Scientist: The target is competence protein ComK from Bacillaceae: MRSEEKPEYIIEKQTKAIMTKNTTYYRTQILEGGKKRHSSYTLEHILDQSCIAFGSSLKGRKDAVKEILHSASKLPVPIDTDSGLYMLPTSSLKSNDCVWLAYHHIKFYEGRDDKTFIGFRDGTGIYVNASYNIIDMQHKRTSQLIIYFNREKIFGGRGST

The starting design is this minibinder: LDNVEEIKLILKPISKGLVFIPYLMLLKNGKRRSFFEAVKPKDVLATYERFSKMLEKWAKKNQ

Computed backbone of the complex, before any changes:
């Protein structure tokens, strides 16, 4: 179901996680600070509109990230490289249990059987349906991406400001 | 714009025939803003124009 309601949710610095939550009236659940919010828009729509709000499409960002990381799947996506807003997925975007996590909100992650607990810096946490190895890989890949964009002002090859 | 110190853009062909378009604007007051995406060659000019308009608007707001 797609709502005509506006404004759409835009990922911002306080966004900790977004995930699919299909109900009669809502498609997506959002975690911010100590609050849960909901949206009638799909997870992918929110991601793309957030990317566009920060200047470029989800697809164009993913195609660039694919080159930077030399990887084709579960690509982390920078929403705003200037403020450090990077989102990383726990599984395929098409999966009903995919969660997108904000890198800067993650304090730690611990494996529990085939799932992983994500501890956020505000003392809250969630379980995600992905193994520790997958989360650790995604976290490290996002760190690599952050380094890439901060080596210098995006251009020039290397150095620092 | 008087408050712009530097603009960086170096187009890079990448795999599958895409072009990586990084676009960075640095202001004299130390603020910076950047955009990026990979696009088909036919979309490079439109993407550049869009990034340019957004960066100019942002620079005016941050004088």
């Amino acid at each position: 179901m797609r709502s005509e309601e506006k404004p759409e949710y835009i990922i911002e610095k306080q966004t900790k996680a977004i995930m699919t939550k299909n109900t009669t009236y809502y498609r997506t659940q959002i975690l911010e600070g100590g609050k849960k919010r909901h949206s009638s828009y799909t997870l992918e729509h929110i991601l793309d509109q957030s990317c566009i709000a920060f200047g470029s499409s989800l697809k164009g960002r993913k195609d660039a990230v694919k080159e930077i990381l030399h990887s084709a799947s579960k690509l982390p996506v920078p929403i705003d490289t200037d403020s450090g807003l990077y989102m990383l997925p726990t599984s395929s975007l098409k999966s009903n249990d995919c969660v997108w996590l904000a890198y800067h909100h993650i304090k730690f992650y611990e494996g529990r059987d085939d799932k992983t607990f994500i501890g956020f810096r505000d003392g809250t946490g969630i379980y995600v349906n992905a193994s520790y190895n997958i989360i650790d890989m995604q976290h490290k890949r996002t760190s690599q991406l952050i380094i890439y964009f901060n080596r210098e002002k995006i251009f020039g090859g290397r150095g620092s400001t | 714009l008087d408050n712009v110190e530097e603009i960086k853009l170096i187009l890079k062909p990448i795999s599958k025939g895409l072009v990586f378009i990084p676009y960075l604007m640095l202001l004299k007051n130390g603020k910076r803003r950047s955009f990026f995406e990979a696009v088909k060659p036919k979309d490079v000019l439109a993407t550049y124009e869009r990034f340019s308009k957004m960066l100019e608007k942002w620079a005016k707001k941050n004088q």

Colleague: All structures and binding outcomes here are computed predictions, and none has been measured.

Scientist: Is Phe36Ile predicted to improve on the starting design?

Colleague: No, it is a large step backward. Phe36, on the binder's third strand, lies against the target's Arg61, Ala64, Pro78 and Phe149 and makes a backbone hydrogen bond to Ser56. With isoleucine, no reliable binding pose emerges. A shorter, branched side chain probably cannot fill the space the flat ring occupies.

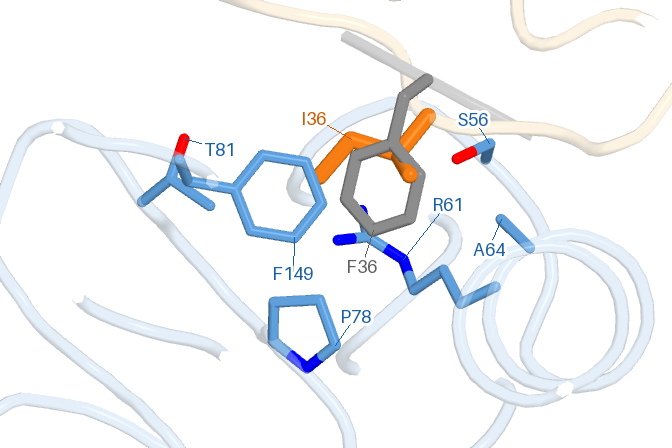
Phe36Ile near the target's Arg61, Ala64, Pro78 and Phe149, with the old side chain gray, the new one orange and target residues blue. These views use one predicted model apiece and draw its polar contacts as dashes; the text follows the consensus of the predictions, so the two can differ.

Scientist: Is it correct that Leu24Ala + Phe36Val + Glu37Leu outperforms the starting design?

Colleague: No, it is predicted to do far worse, with no dependable pose. The binder's Leu24 has no stable target contact, while its Glu37 rests on the target's Ser56 and Gly60. Valine is even smaller than isoleucine, so losing the ring at 36 is a likely cause, though the three effects cannot be separated.

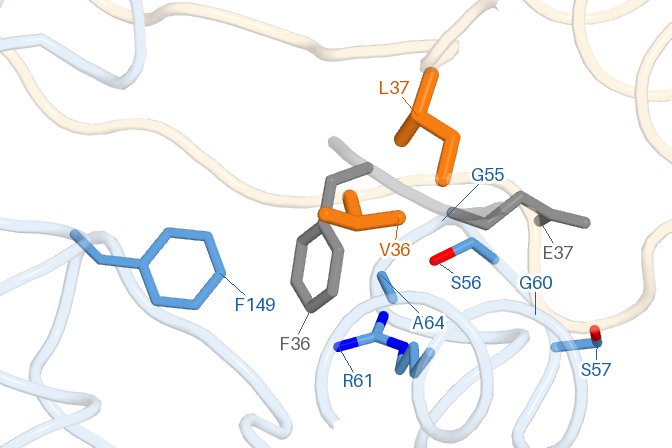
Phe36Val and Glu37Leu, overlaid on the earlier pose, near the target's Ser56, Gly60, Arg61 and Phe149.

Scientist: True or false: Leu24Val + Ser34Asn + Glu37Arg strengthens binding.

Colleague: False; predicted binding is much weaker, and the binder's placement is uncertain. Its Ser34, on the third strand, hydrogen-bonds to Thr81 and Asp82 in a target loop. Asparagine is also polar, but its longer reach may not suit those bonds. Either other substitution could contribute.

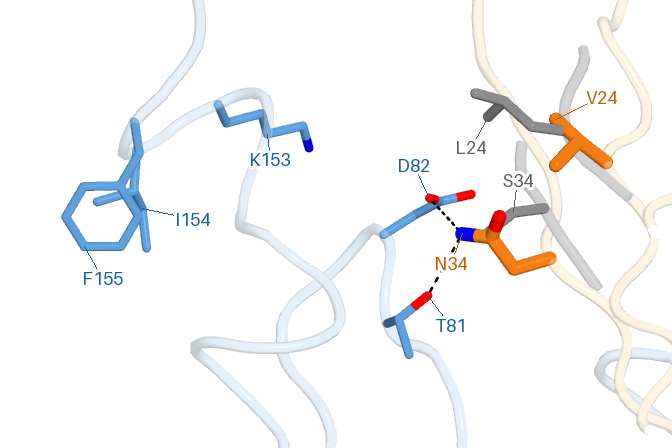
Ser34Asn and Leu24Val, with the target's Thr81, Asp82 and Lys153.

Scientist: Might Leu18Phe + Pro22Lys + Leu24Pro bind more poorly?

Colleague: Yes, far poorer binding is expected, with no credible pose. All three sit on the binder's second strand, and only Leu18 has a steady target contact, with Asp63. Proline at 24 removes a backbone hydrogen-bond donor and could distort the strand.

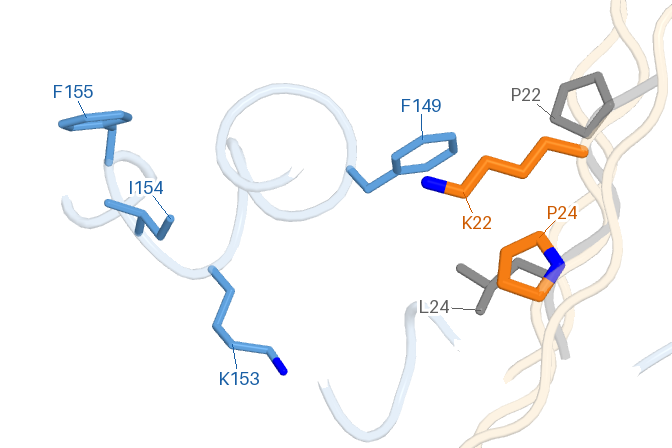
Pro22Lys and Leu24Pro, with the target's Phe149, Lys153, Ile154 and Phe155.

Scientist: Is Lys16Asp + Leu18Lys + Arg33Lys a favourable change?

Colleague: Yes, strongly favourable in the predictions, so this mutant becomes the best design so far. The binder's Lys18 keeps leucine's contact with the target's Asp63 and adds a salt bridge to it. In the binder's loop, Asp16 removes a positive charge from beside the target's Lys66, and the neighbouring Ser15 gains a backbone hydrogen bond to the target's Glu67.

There are costs: Asp16 and Lys18 sit near like charges, the target's Asp63 and Lys59 respectively, and Lys33 loses arginine's salt bridge to the target's Asp80. Better charge matching overall may explain the gain, but the credit belongs to the set.

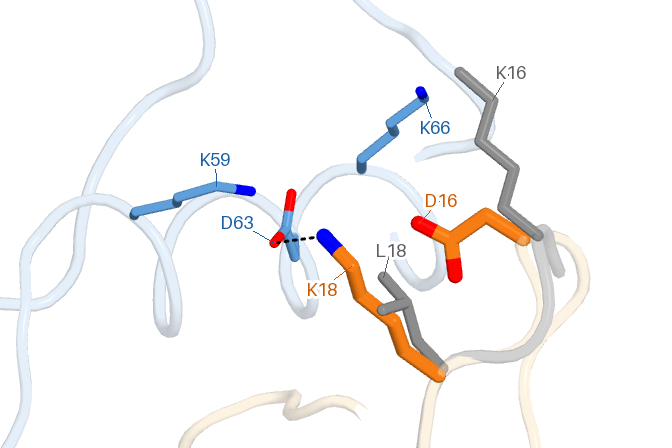
Leu18Lys and Lys16Asp near the target's Lys59, Asp63 and Lys66.

Scientist: Is Ser34Asn + Phe35Tyr + Ala38Leu predicted to improve on that design?

Colleague: No, it falls far behind and finds no convincing pose. Besides Ser34's hydrogen bonds, it puts at risk the binder's Phe35, which covers the target's Phe54 and Gly55, and its Ala38. That alanine nestles against the target's Asp63 and Ala64 while bonding backbone to backbone with Gly60. So close an approach may leave no room for leucine.

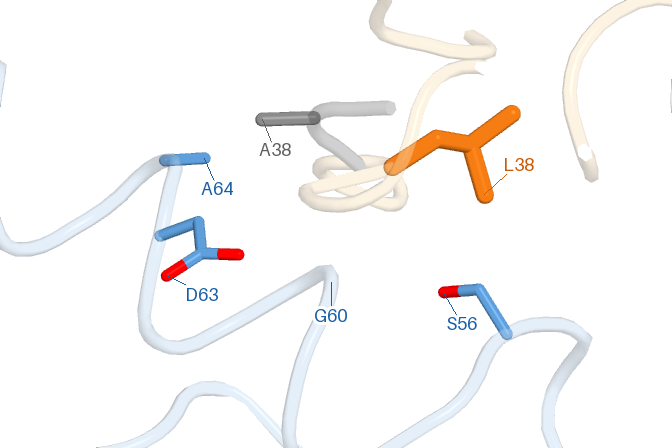
Ala38Leu, overlaid on the earlier pose, near the target's Gly60, Asp63 and Ala64.

Scientist: Is it correct that Ser34Lys + Phe35Leu + Glu37Lys outperforms the best design so far?

Colleague: No, it underperforms badly in the predictions, and its pose is unresolved. Lysine at 34 might seem a good partner for the target's Asp82, but it is probably too long to reproduce serine's bonds. The binder also loses its ring at 35 and reverses the charge at 37, so the cause is unclear.

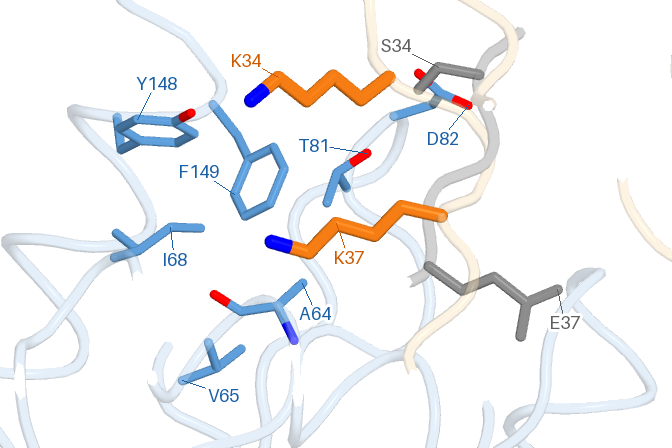
Glu37Lys and Ser34Lys, overlaid on the earlier pose, with the target's Ala64, Thr81, Asp82 and Phe149.

Scientist: True or false: Ser34Asn + Phe35Tyr + Phe36Ala strengthens binding.

Colleague: False; modelled binding drops sharply, without a trustworthy pose. In the best design so far, Phe36 touches the target's Thr81 as well as Arg61, Ala64, Pro78 and Phe149. Alanine's methyl group could hardly span them, and the binder's two preceding contact residues change too.

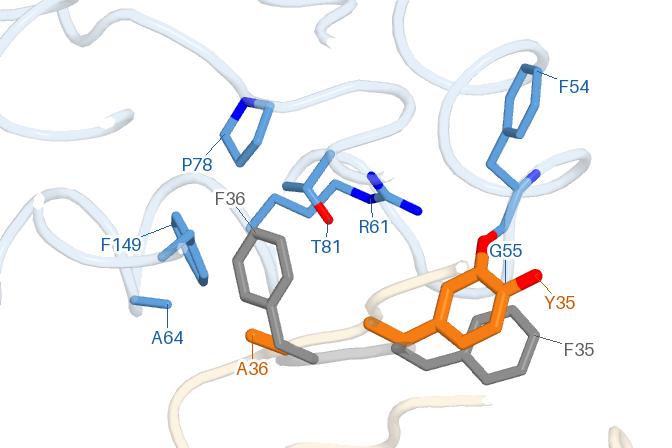
Phe36Ala and Phe35Tyr near the target's Phe54, Gly55, Arg61 and Phe149.

Scientist: Might Pro22Arg bind more poorly?

Colleague: No, it is expected to bind better, and it becomes the best design so far. Proline, on the binder's second strand, makes no lasting target contact. Arginine lies against the target's Phe149 and hydrogen-bonds to its backbone, although the binder's Phe20 loses a contact with the target's Tyr148. This substitution comes alone, so it earns the credit, probably because its long chain and polar tip reach surface that proline cannot.

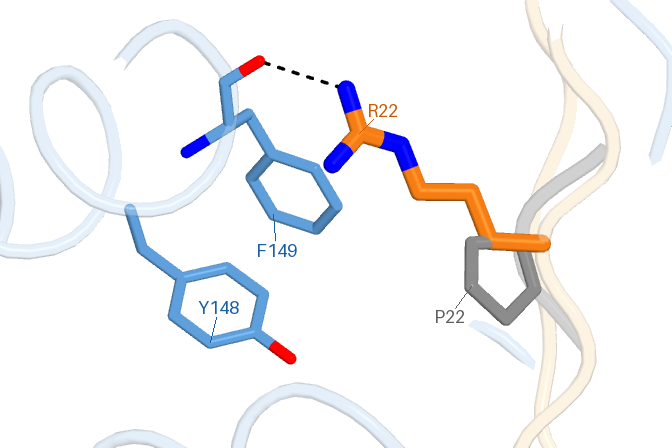
Pro22Arg beside the target's Tyr148 and Phe149.

Scientist: Is Phe20Leu + Arg32Leu + Glu37Leu a favourable change?

Colleague: No, it is predicted to be unfavourable. The binder's Arg32, on the third strand, has a salt bridge to the target's Asp82 and a hydrogen bond to the backbone of Phe149, and leucine can make neither. Leu20 only grazes the target's Ala64, where phenylalanine sits snugly, and the binder's Lys18 loses its packing against the target's Asp63. Leu37 preserves glutamate's contacts, so the losses elsewhere look more responsible.

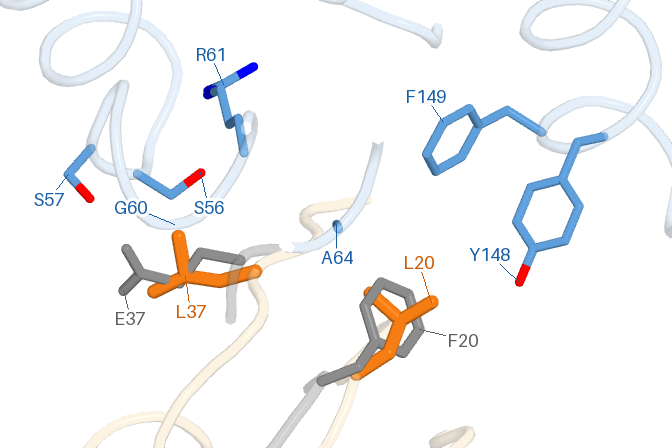
Glu37Leu and Phe20Leu near the target's Ser56, Gly60, Ala64 and Tyr148.

Scientist: Is Phe20Trp + Glu37Tyr + Met54Gln predicted to be an improvement?

Colleague: No, it is a big step backward. Yet both new rings gain contacts: Trp20 adds the target's Ile68, Tyr148 and Phe149, and Tyr37 hydrogen-bonds to the target's Ser57 and the backbone of Gly60. In the binder's helix, however, Gln54 scarcely reaches the target's Gly55, which methionine covers, and Arg50 loses its hydrogen bond to that glycine's backbone. The binder's Lys18 also packs less against the target's Asp63. The bulky rings may gain their contacts at the expense of the fit elsewhere.

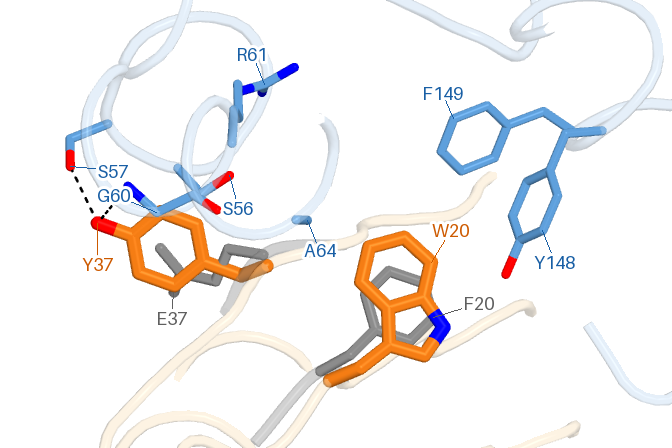
Glu37Tyr and Phe20Trp near the target's Ser57, Gly60, Tyr148 and Phe149.

Scientist: Is it correct that Arg22Asn + Arg32Met + Phe35Tyr outperforms the best design so far?

Colleague: No, its predicted binding is much worse. Asn22 makes no steady target contact, and Met32 trades arginine's salt bridge and hydrogen bond for packing against the target's Lys153. Tyr35 still covers the target's Phe54 and Gly55. Losing both arginines' bonds is the likelier explanation, and new packing by the binder's Phe20 and Lys33 does not compensate.

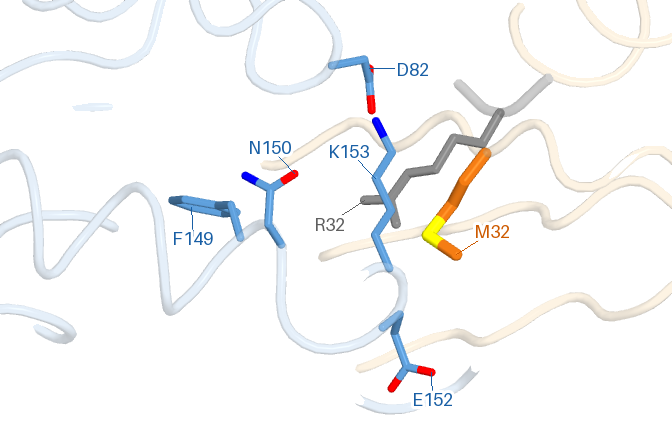
Arg32Met near the target's Asp82, Phe149 and Lys153.

Scientist: True or false: Asp16Gln + Arg22Pro + Glu37Met strengthens binding.

Colleague: False; the prediction is far weaker binding and no settled pose. Restoring proline gives up arginine's hold on the target's Phe149. Earlier designs do dock with proline there, though, so the changes at binder positions 16 and 37 probably matter too. Their old contacts don't show how.

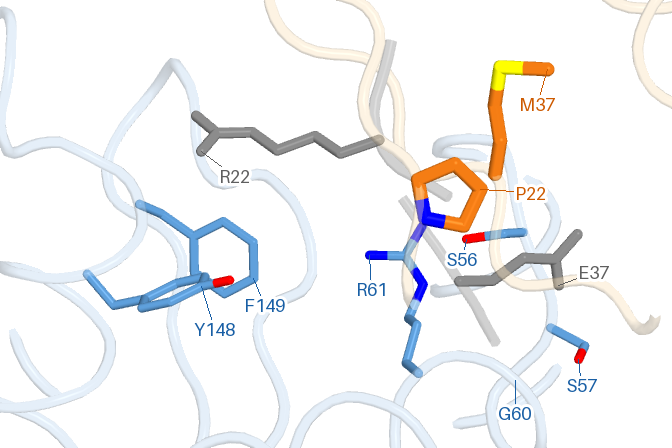
Glu37Met and Arg22Pro, overlaid on the earlier pose, near the target's Ser56, Gly60 and Phe149.

Scientist: Might Asp16Glu + Glu37Arg + Arg50Thr bind more poorly?

Colleague: Yes, poorer binding is expected. The longer Glu16 forms a salt bridge with the target's Lys66, which aspartate only brushes in the best design so far, and Arg37 keeps the contacts with the target's Ser56 and Gly60. But Thr50 loses arginine's hydrogen bond to the backbone of the target's Gly55. That loss, or the charge reversal at 37, may outweigh the new bridge.

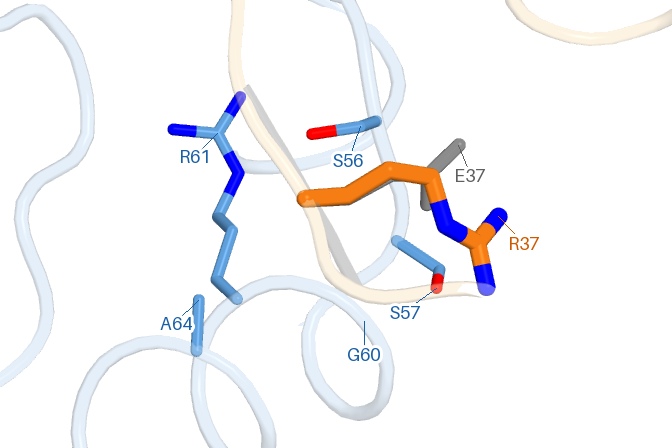
Glu37Arg near the target's Ser56, Ser57, Gly60 and Arg61.

Scientist: Is Phe36Leu a favourable change?

Colleague: No, it is very unfavourable in the model. Leucine keeps the backbone hydrogen bond to the target's Ser56 and the contact with Phe149, but loses Arg61, Ala64, Pro78 and Thr81. The binder's Glu37 gains a hydrogen bond to the target's Ser57, which is not enough. As with isoleucine, hydrophobicity alone seems no replacement for the ring's size and shape.

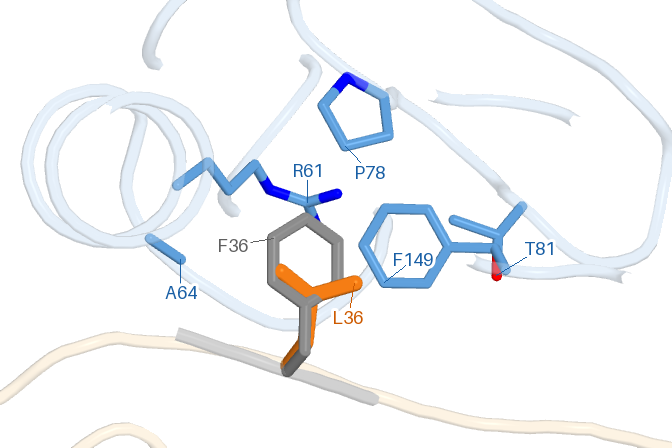
Phe36Leu among the target's Arg61, Ala64, Pro78, Thr81 and Phe149.

Scientist: Is Phe20Tyr + Tyr23Phe + Glu37Thr predicted to be an improvement?

Colleague: Yes, an improvement, and it becomes the best design so far. Tyr20, on the binder's second strand, stays against the target's Ala64 and regains contact with Tyr148. Position 23 has no steady target contact with either ring. Thr37 touches the target's Ser56 and Gly60 more lightly than glutamate does, but threonine generally suits a strand. The added aromatic contact or a steadier strand could explain the gain; neither is isolated.

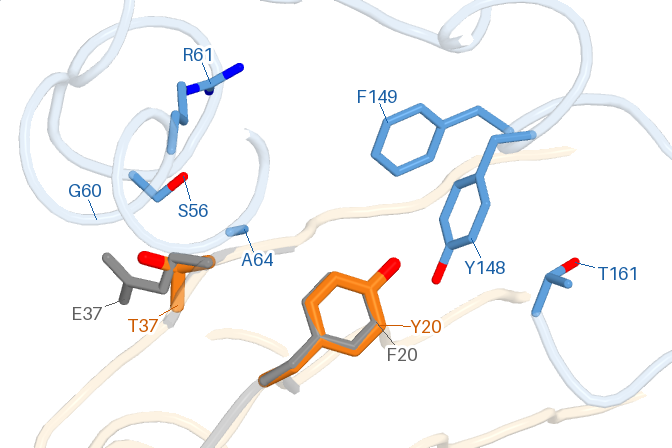
Glu37Thr and Phe20Tyr near the target's Ser56, Gly60, Ala64 and Tyr148.

Scientist: Is it correct that Leu26Phe + Phe36Gln + Phe51Leu outperforms that design?

Colleague: No, it is predicted to fall well short. Gln36 hydrogen-bonds to the target's Thr81 and still meets Phe149, but loses Arg61, Ala64, Pro78 and the backbone bond to Ser56. In the binder's helix, Leu51 gives up phenylalanine's contact with the target's Ser56, while Phe26 merely skims the target's Glu152. Small gains at the binder's Arg32 and Thr37 apparently cannot replace the packing of two rings.

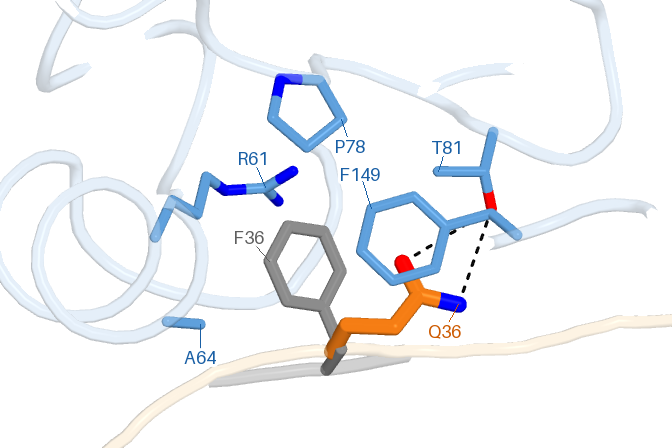
Phe36Gln among the target's Arg61, Ala64, Pro78, Thr81 and Phe149.

Scientist: True or false: Ser15Tyr + Phe36Tyr + Thr37Trp strengthens binding.

Colleague: False; computed binding is much weaker, with no reliable placement. Ser15, on the binder's first strand, hydrogen-bonds to the target's Glu67, which a bulky ring may prevent. Tyr36 keeps a ring but adds a hydroxyl, and Trp37 adds considerable bulk next door. Crowding is plausible, though this mutant cannot show whether Tyr36 alone would be tolerated.

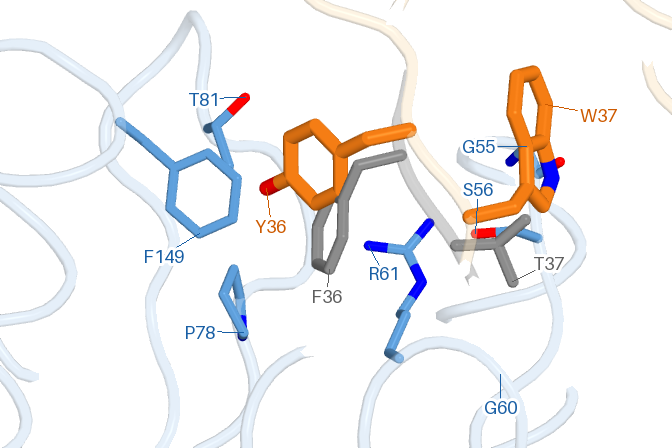
Phe36Tyr and Thr37Trp, overlaid on the earlier pose, near the target's Ser56, Arg61, Pro78 and Phe149.

Scientist: Might Lys12Tyr + Arg22Tyr + Phe36Ser bind more poorly?

Colleague: Yes, much poorer binding is expected, and no clear pose appears. The binder's Lys12 has only a glancing contact with the target's Tyr148, but its Arg22 hydrogen-bonds to the backbones of the target's Phe149 and Thr161. Tyrosine is unlikely to reproduce both bonds, and serine at 36 probably leaves the ring's space largely empty.

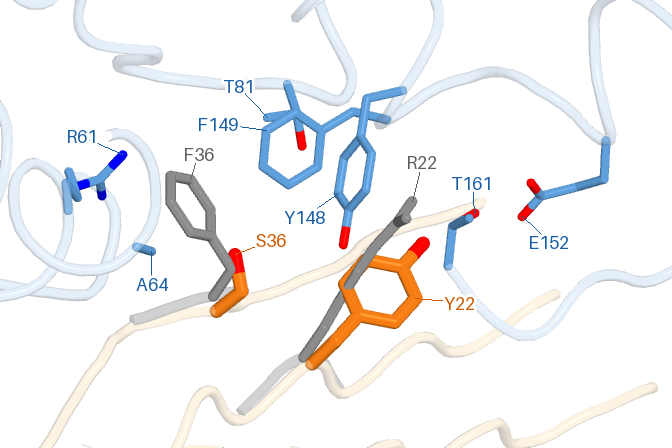
Phe36Ser and Arg22Tyr, overlaid on the earlier pose, near the target's Arg61, Phe149 and Thr161.

Scientist: Which design is best overall?

Colleague: The one carrying Lys16Asp + Leu18Lys + Phe20Tyr + Pro22Arg + Tyr23Phe + Arg33Lys + Glu37Thr. It is predicted to bind far better than the starting design, with a confidently modelled interface.

Its sequence is: LDNVEEIKLILKPISDGKVYIRFLMLLKNGKRKSFFTAVKPKDVLATYERFSKMLEKWAKKNQ

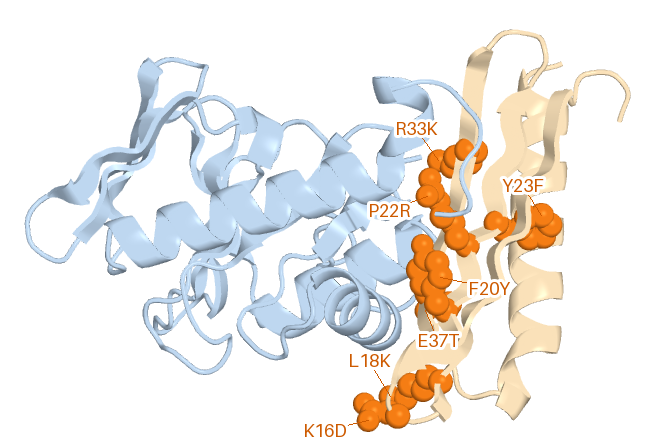
The final complex, with the target pale blue, the binder pale orange and side chains that differ from the start as orange spheres.

Scientist: What does this target want from a binder?

Colleague: The predictions favour a strand laid closely against the target, centred on the binder's Phe36 among the target's Arg61, Ala64, Pro78, Thr81 and Phe149. Every mutant replacing that phenylalanine does far worse, including two that change nothing else. Around it, they favour small, polar Ser34 for the target's Thr81 and Asp82, a ring at 35 over the target's Phe54 and Gly55, and compact Ala38 by the target's Gly60. Those preferences are less certain because they come from combined substitutions.

On the binder's second strand, arginine is favoured at 22, reaching the backbone of the target's Phe149. The best design also pairs its Tyr20 with the target's Ala64 and Tyr148, its Lys18 with Asp63, its Asp16 with Lys66 and its Ser15 with Glu67. The binder's helix holds the target's Gly55 and Ser56 through Arg50, Phe51 and Met54.

The predictions argue against shrinking the ring at 36 and, more tentatively, against enlarging 34 or 38, removing the arginines at 22, 32 or 50, or adding bulky rings at the expense of existing contacts.